Reading substitutions in a minibinder against a betaproteobacterial carbonic anhydrase

The target, a carbonic anhydrase from Betaproteobacteria (possibly one domain of it): MADLHQFIEGFREFQQQYFAGETALFDRLRAGQTPTTVLIGCCDSRVDPAILTQCAPGEMFIIRNVANLVPPFEQGTTNQGVSAALQYAVTVLNVSRIVVLGHSHCGGIKALMDSADIVDKDDFLGRWIHIASKAKKRVLQQLPDSDKAVRYRACELEAIRDSLQNLESFPWIKERLGTDALSVHGWFFDFEHGALLGFDEESGQFQPLVSALPTQDFSIGI

The starting design, an 86-residue helical minibinder: SRRALQERFRLAAEELDRLLNDNPGDFDAILRAARRLARAQRAVSPGDDDDARKAARIAKELANDVAIVLFNASDSTRRRYRRILR

The two are predicted to dock like this:
């Protein structure tokens, strides 16, 4: 069972990896971070983007929230941590890539699919996950007779598409997408199969970037 | 023989799984493989034993994967295969 002591001991290993010897990574990072990619991922403890991509400190600007959602651009007084982080990554750090990383068995999408349409004003989780309510509506309209597991997976994928579309609603993203300065990508981690899918805008489908390993046993009988 | 039927089921499941993972855009091949799996499942299911229950579980999971792949297809492809999605 992990506790605070275990996490402090884990820092000792991190310290040895990055501060021992002549590796000068954090000396270089003191001058500033220079990531070229911002990634929006889920808070889910199974899908840490830095672990999944094996990136080093400074290589990726990471935003994590429930269900890896991007809200639409809204003018006004609402404080939005995701929107502020996106603005910083795009306009201050000048990243050249935005990645929305979804995953299988997303608790936020399950909560959305299982939710009633009425959301209490004091329900932060409910208000947040309803950013993807259009994705839920399309899934329920097109898959009315499918198992819940199928509808949940379809919504996990569809919500990524909606987040990609919402990115275009930000003026300083939209103008950069009209040039070669910025590209937008949708990724999906299927941890049942250890596969990574990428959204292909031309076909409108998620296709393998890294195919699953053949680990399933389809034998029956002796 | 029962062993031969079990082997046909395994091979059909492996082929459908391979197509879903490696060639998800080849809907005709996926649907042909899904039909082969359904036939192989019926051939091993006359009994109500552990082998029949495992085969039904495998076939159901793969059928769910087919529905997901078809949902992500274009509107014309989804209309073409709507009965499978049900």
């Amino acid at each position: 069972m992990a506790d605070l002591h275990q996490f402090i001991e884990g820092f000792r290993e991190f310290q040895q990896q990055y501060f021992a010897g002549e590796t000068a990574l954090f000396d270089r990072l003191r001058a500033g971070q220079t990531p070229t990619t911002v990634l929006i991922g889920c808070c889910d403890s199974r899908v840490d983007p830095a672990i999944l991509t094996q990136c080093a400190p400074g290589e990726m600007f990471i935003i994590r929230n429930v269900a890896n959602l991007v809200p639409p651009f809204e003018q006004g007084t609402t404080n939005q941590g995701v929107s502020a982080a996106l603005q910083y990554a795009v306009t201050v750090l000048n990243v050249s890539r935005i990645v929305v990383l979804g995953h299988s068995h997303c608790g936020g999408i399950k909560a959305l699919m299982d939710s009633a349409d009425i959301v209490d004003k004091d329900d932060f989780l409910g208000r947040w996950i309803h950013i993807a309510s259009k994705a839920k509506k399309r899934v329920l309209q097109q898959l009315p007779d499918s198992d819940k597991a199928v509808r949940y997976r379809a919504c996990e994928l569809e919500a990524i598409r909606d987040s990609l579309q919402n990115l275009e609603s930000f003026p300083w993203i939209k103008e950069r997408l009209g040039t070669d300065a910025l590209s937008v990508h949708g990724w999906f981690f299927d941890f049942e199969h250890g596969a990574l899918l990428g959204f292909d805008e031309e076909s409108g489908q998620f296709q393998p970037l890294v195919s699953a390993l053949p680990t399933q046993d389809f034998s029956i009988g002796i | 023989s029962r062993r031969a039927l079990q082997e046909r089921f395994r091979l059909a499941a492996e082929e459908l799984d391979r197509l879903l993972n490696d060639n998800p855009g080849d809907f005709d091949a996926i649907l042909r493989a899904a039909r082969r799996l359904a036939r192989a499942q019926r051939a091993v299911s006359p009994g109500d034993d552990d082998d029949a229950r495992k085969a039904a579980r495998i076939a159901k999971e793969l059928a769910n994967d087919v529905a997901i792949v078809l949902f992500n297809a274009s509107d014309s492809t989804r209309r073409r295969y709507r009965r499978i999605l049900r």

The site has two main parts. A largely helical patch of the target, including Val139, Gln142, Leu143, Val150, Arg153 and Ala154, faces the binder's third helix. The target's C-terminal tail lays Phe218 and Ile220 against the first and third helices. Nothing here is measured: the structures are computed, and each effect comes from comparing predicted interfaces. Every mutant is built on the running best, and substitutions are always in the binder.

Start with p.Pro24Leu/p.Phe27Gly/p.Phe71Gly. Loop residue Pro24 rests on target Pro208, Phe27 grazes target Gln205, and Phe71 sits among target Val139, Gln142, Leu143 and Ala154. Carrying these substitutions, the binder is predicted to be impaired relative to the running best. No reliable binding mode emerges. Glycine removes the rings and destabilizes helices, either of which could matter, but the three changes can't be separated.

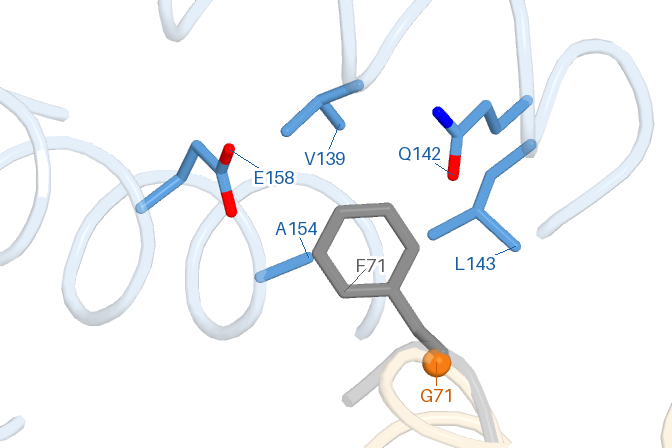
p.Phe71Gly overlaid on the starting pose near target Val139, Gln142, Leu143 and Ala154, with the old side chain gray, the new one orange and target residues blue. Only one of the repeated predictions is pictured each time, with dashes for its possible hydrogen bonds; the text goes by what most predictions agree on, which may be fewer bonds.

Next is p.Asp22Tyr/p.Phe71Asn/p.Arg78Tyr. Asp22 only brushes target Ser211, Phe71 occupies the helical patch, and Arg78, in the fourth helix, hydrogen-bonds to target Gln142. When it comes to this mutant, predicted binding gets worse, and its placement is uncertain. A small polar amide is plausibly a poor replacement for a ring on a mostly greasy surface, though the tyrosines may contribute.

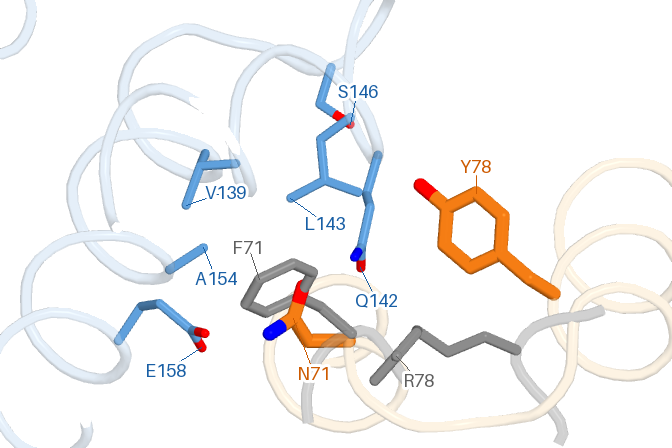
p.Phe71Asn/p.Arg78Tyr overlaid on the starting pose near target Val139, Gln142, Leu143 and Ala154.

In p.Arg10Thr/p.Asn64His/p.Ile68Glu, the original Arg10 lies along target Phe218 and Ser219, Asn64 touches target Val150, and Ile68 covers target Val150 and Arg153. Status of this mutant: predicted affinity diminished versus the running best. The complex is too uncertain to read contacts from. Glutamate might seem a partner for Arg153, but it also puts a charge against Val150, which is one possible cost.

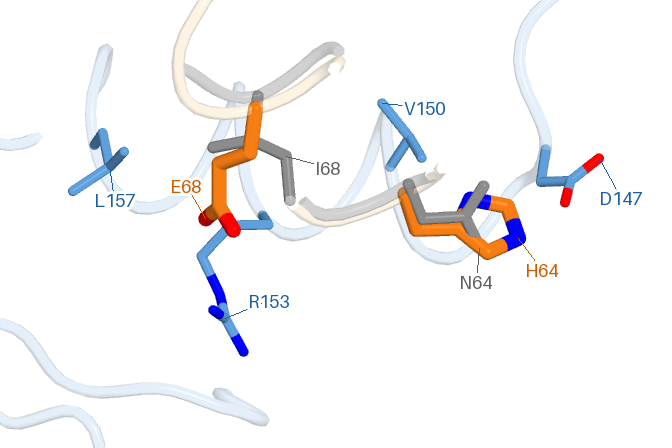
p.Asn64His/p.Ile68Glu overlaid on the starting pose near target Asp147, Val150, Arg153 and Leu157.

Take p.Phe9Gln/p.Ala73Gln. Phe9 leans on target Ile220, while loop residue Ala73 just reaches target Gln205. The predicted outcome for engagement of the target is a loss, with no dependable docking. I suspect the missing hydrophobic cover for Ile220, although neither change is tried alone.

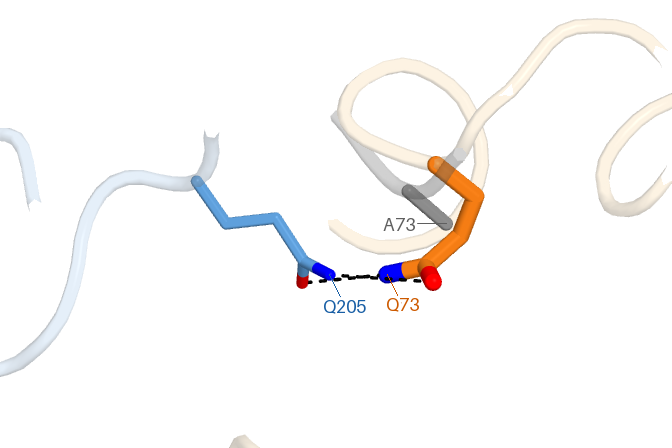
p.Ala73Gln beside target Gln205.

With p.Glu14Met/p.Arg78Ser, the residues replaced are Glu14, against target Phe218, and Arg78, hydrogen-bonded to target Gln142. Carrying this pair, the binder is essentially unchanged in predicted binding, so the running best stays. Met14 still touches Phe218, and Ser78 has no consistent partner. The arginine's hydrogen bond looks dispensable, unless methionine offsets its loss.

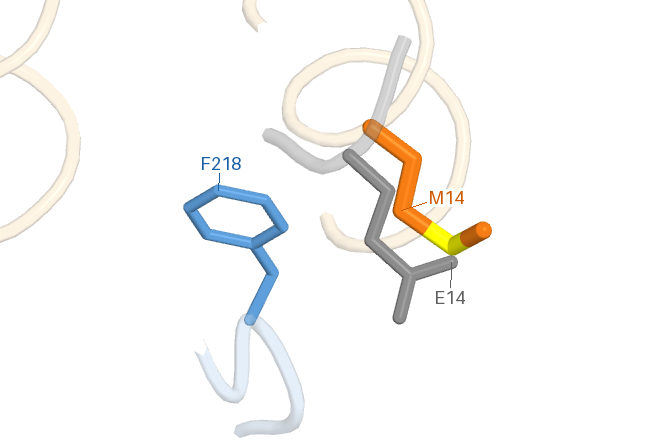
p.Glu14Met beside target Phe218.

Then comes p.Lys54Ser/p.Ile68Gln. Lys54 hydrogen-bonds to the backbone of target Ser219 and lies against Ile220, and Ile68 contacts target Val150 and Arg153. Here modelled binding gets worse, and the binder finds no convincing position. Serine probably lacks lysine's reach, and glutamine again puts a polar group by Val150, so both halves of the site may suffer.

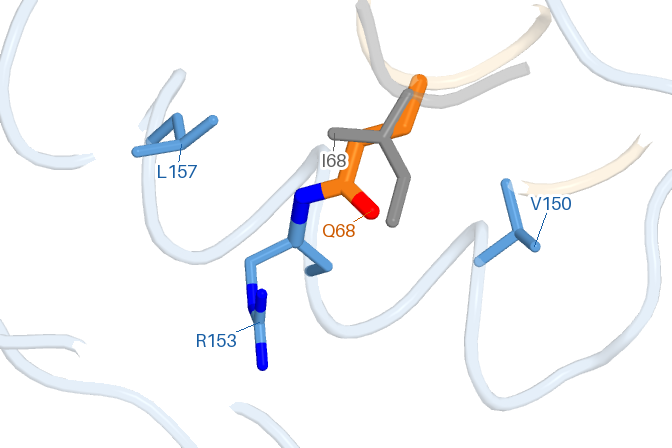
p.Ile68Gln with target Val150, Arg153 and Leu157.

The single substitution p.Gln6Arg replaces a first-helix residue touching target Ile220. Status: predicted affinity roughly retained from the running best. Arg6 keeps that contact and also reaches Gly221, to no evident benefit.

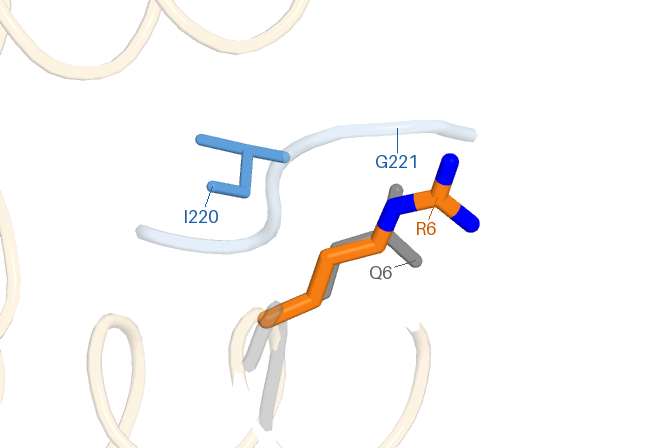
p.Gln6Arg with target Ile220 and Gly221.

p.Gln6Glu puts the opposite charge in place of the same glutamine beside target Ile220. The predicted outcome for engagement is no real change. Glu6 still meets Ile220, although the binder shifts on the target. Charge seems unimportant here, perhaps because all three side chains offer a similar aliphatic stem. Neither substitution is kept.

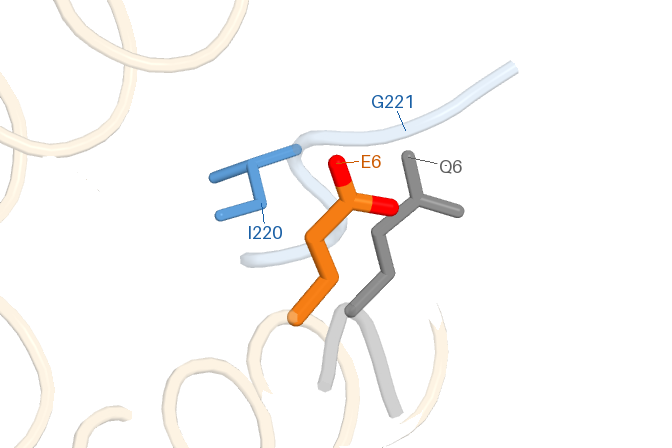
p.Gln6Glu with target Ile220 and Gly221.

In p.Ala13Ile/p.Asn64Lys, Ala13 starts out against target Phe218 and Asn64 against target Val150. Carrying both substitutions, the binder is expected to be impaired in binding. There is no trustworthy model of the complex. Branched isoleucine could crowd Phe218, or lysine could sit badly by Val150.

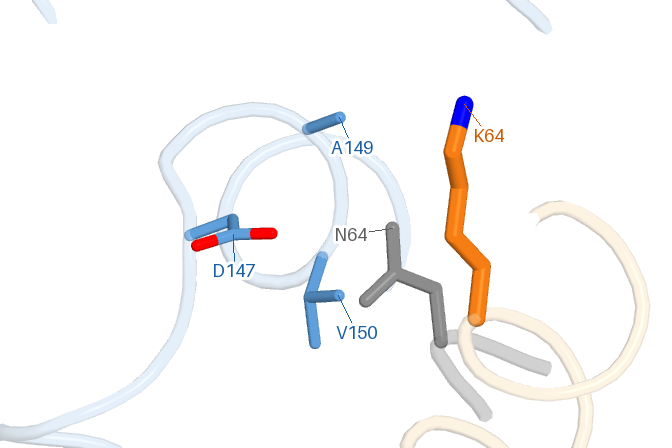
p.Asn64Lys with target Asp147, Ala149 and Val150.

p.Ile68Val trims one carbon from the side chain lying on target Val150 and Arg153. Now predicted binding gets better, and this mutant becomes the running best. Val68 keeps both partners, and binder Pro24 picks up target Gln207. The contacts don't really explain the gain, though a smaller hydrophobe may let the helix seat more comfortably. That would fit the losses with glutamate and glutamine, both of which came with other changes.

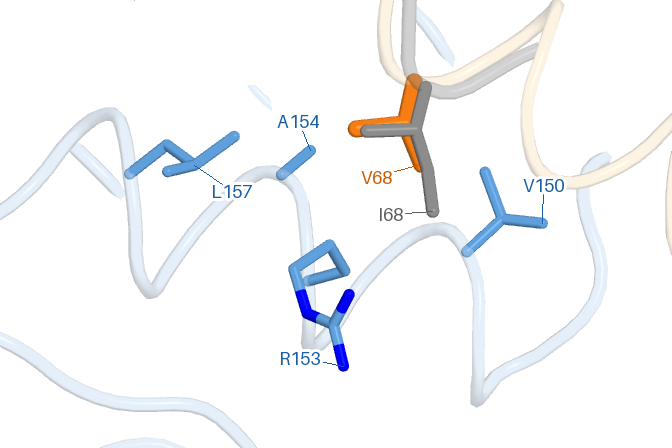
p.Ile68Val with target Val150, Arg153, Ala154 and Leu157.

On that background comes p.Asp17Phe/p.Asn72Tyr. Asp17 touches target Phe218. Asn72, which bonded to target Arg161 in the starting design, now hydrogen-bonds to the backbone of target Gly204. Status: predicted affinity greatly improved over the running best, and both substitutions carry forward. Phe17 nestles among target His193, Ala212, Gln216 and Phe218. Tyr72 hydrogen-bonds to target Glu158 and lies against Gln205, while Pro24 lets go of Gln207. The phenyl ring probably buries surface that aspartate could not, and tyrosine offers both a ring and a hydroxyl. The credit belongs to the pair.

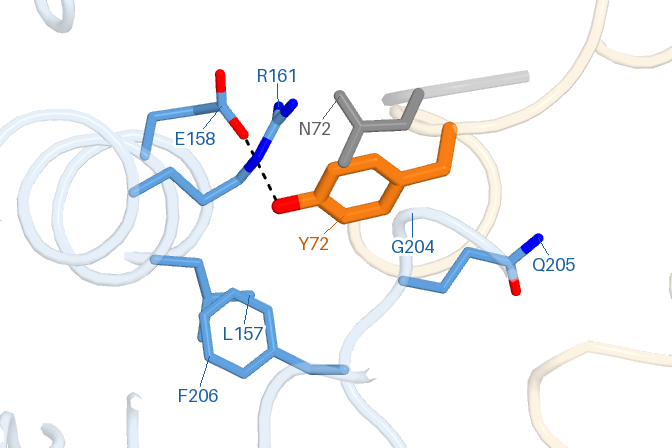
p.Asn72Tyr with target Leu157, Glu158, Arg161, Gly204, Gln205 and Phe206.

p.Ala13Gln changes only the alanine facing target Phe218. The predicted outcome for engagement is a large loss, and the binder no longer docks convincingly. The likely reading is that Phe218 needs the room a methyl group leaves, which also fits the earlier mutant containing isoleucine here.

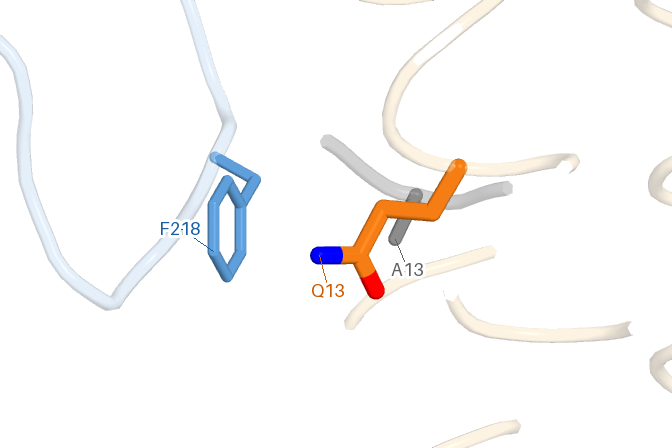
p.Ala13Gln beside target Phe218.

p.Arg10Tyr/p.Ala13Gln combines that substitution with replacement of the arginine lying along target Phe218 and Ser219. Carrying both, the binder is severely impaired in predicted binding. Gln13 does touch Phe218, but Tyr10 makes no lasting contact. Binder Phe9 and Val44 lose target Ile220, and Phe17 loses Gln216, as though the tail were pushed out of place. Since Gln13 alone is so costly, this says little about tyrosine except that it offers no rescue.

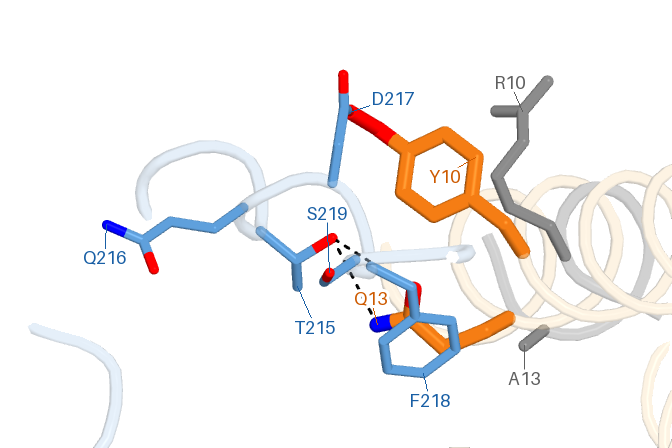
p.Arg10Tyr/p.Ala13Gln with the target's tail from Thr215 to Ser219.

p.Asp51Thr replaces a third-helix aspartate that hydrogen-bonds to the backbone of target Gly221. Predicted binding stays about where it was, and the substitution is not kept. Thr51 rests against Ile220 instead, apparently an even trade of polar for nonpolar contact.

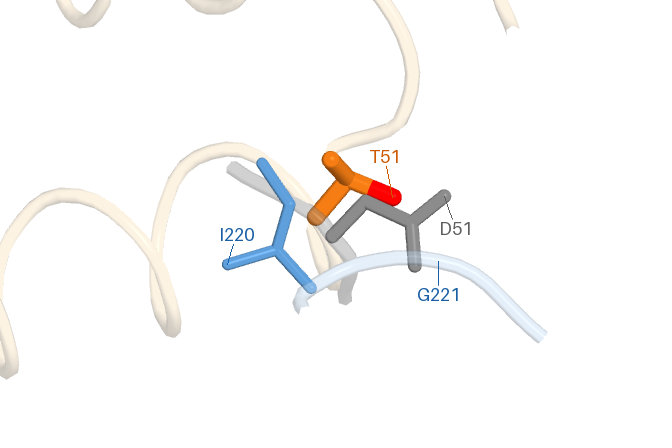
p.Asp51Thr with target Ile220 and Gly221.

Consider p.Gln6Ala/p.Asn21His/p.Asp51Ala. Gln6 touches target Ile220, Asn21 contacts target Ala212 and makes a backbone hydrogen bond with Ser211, and Asp51 bonds to target Gly221. Status: predicted affinity improved, making this the running best. Both alanines meet target Ile220 and Ile222, and His21 lies against His193 and Ala212. Binder Arg2 also gains Ile222, and Lys54 adds close contact with Ser219. Shorter side chains may let the tip of the tail settle in, while histidine extends the patch beside Phe17, but no substitution is isolated.

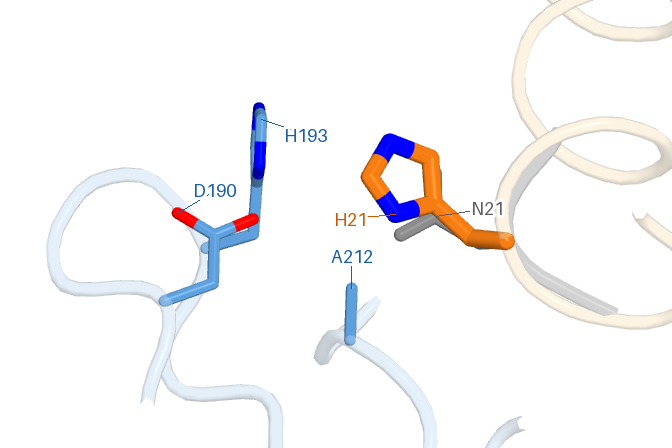
p.Asn21His with target Asp190, His193 and Ala212.

p.Glu14His swaps the glutamate alongside target Phe218. The predicted outcome for engagement is little or no change, so Glu14 stays. His14 keeps the Phe218 contact, and binder His21 gains a backbone hydrogen bond with target Ser211. Taken with the methionine mutant, this suggests a tolerant edge position.

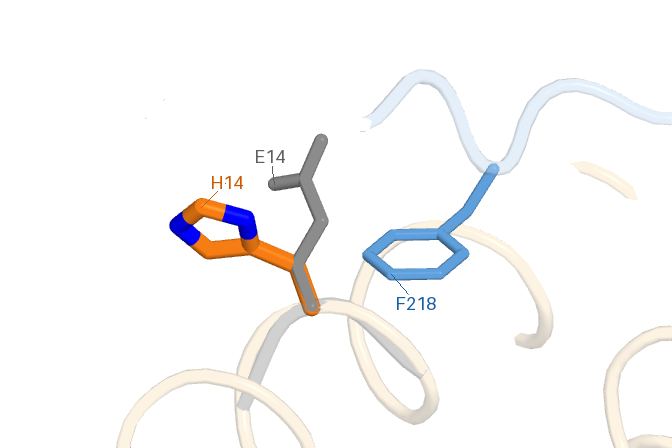
p.Glu14His beside target Phe218.

The overall best is p.Gln6Ala/p.Asp17Phe/p.Asn21His/p.Asp51Ala/p.Ile68Val/p.Asn72Tyr. Its interface is confidently modelled, and it is predicted to bind far better than the starting design.

Its sequence: SRRALAERFRLAAEELFRLLHDNPGDFDAILRAARRLARAQRAVSPGDDDAARKAARIAKELANDVAVVLFYASDSTRRRYRRILR

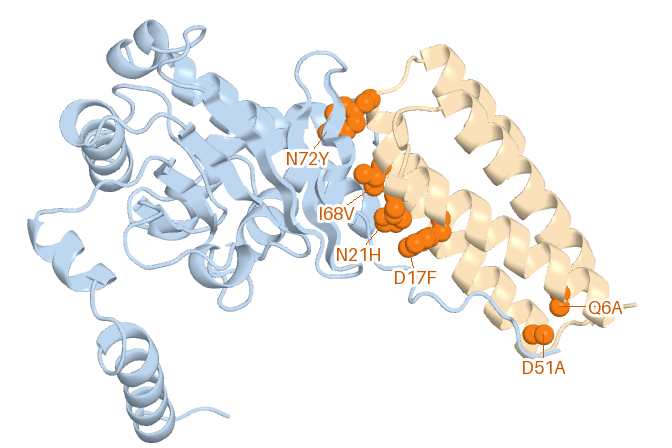
The whole final complex, with the target pale blue, the binder pale orange and side chains that differ from the start as orange spheres.

So what does this target want? At the tail, the predictions favor a hydrophobic cradle with room in it. Around target Phe218, that means alanine at binder position 13 and phenylalanine at 17, with His21 nearby on target His193 and Ala212. Around target Ile220 and Ile222, they favor keeping Phe9 and Lys54, with small side chains at 6 and 51. On the helical patch, they favor Phe71 over target Val139 and Leu143, a compact valine at 68 over Val150, and tyrosine at 72 reaching Glu158. Only the preferences at 13 and 68 rest on single substitutions, and the others are inferred from combinations.

Binder position 14, the charge at 6 and the hydrogen bonds from 51 and 78 appear negotiable. The predictions argue most clearly against a larger side chain such as glutamine at 13, and more tentatively against polar residues at 9, 68 and 71, stripping the ring from 71, or enlarging Asn64.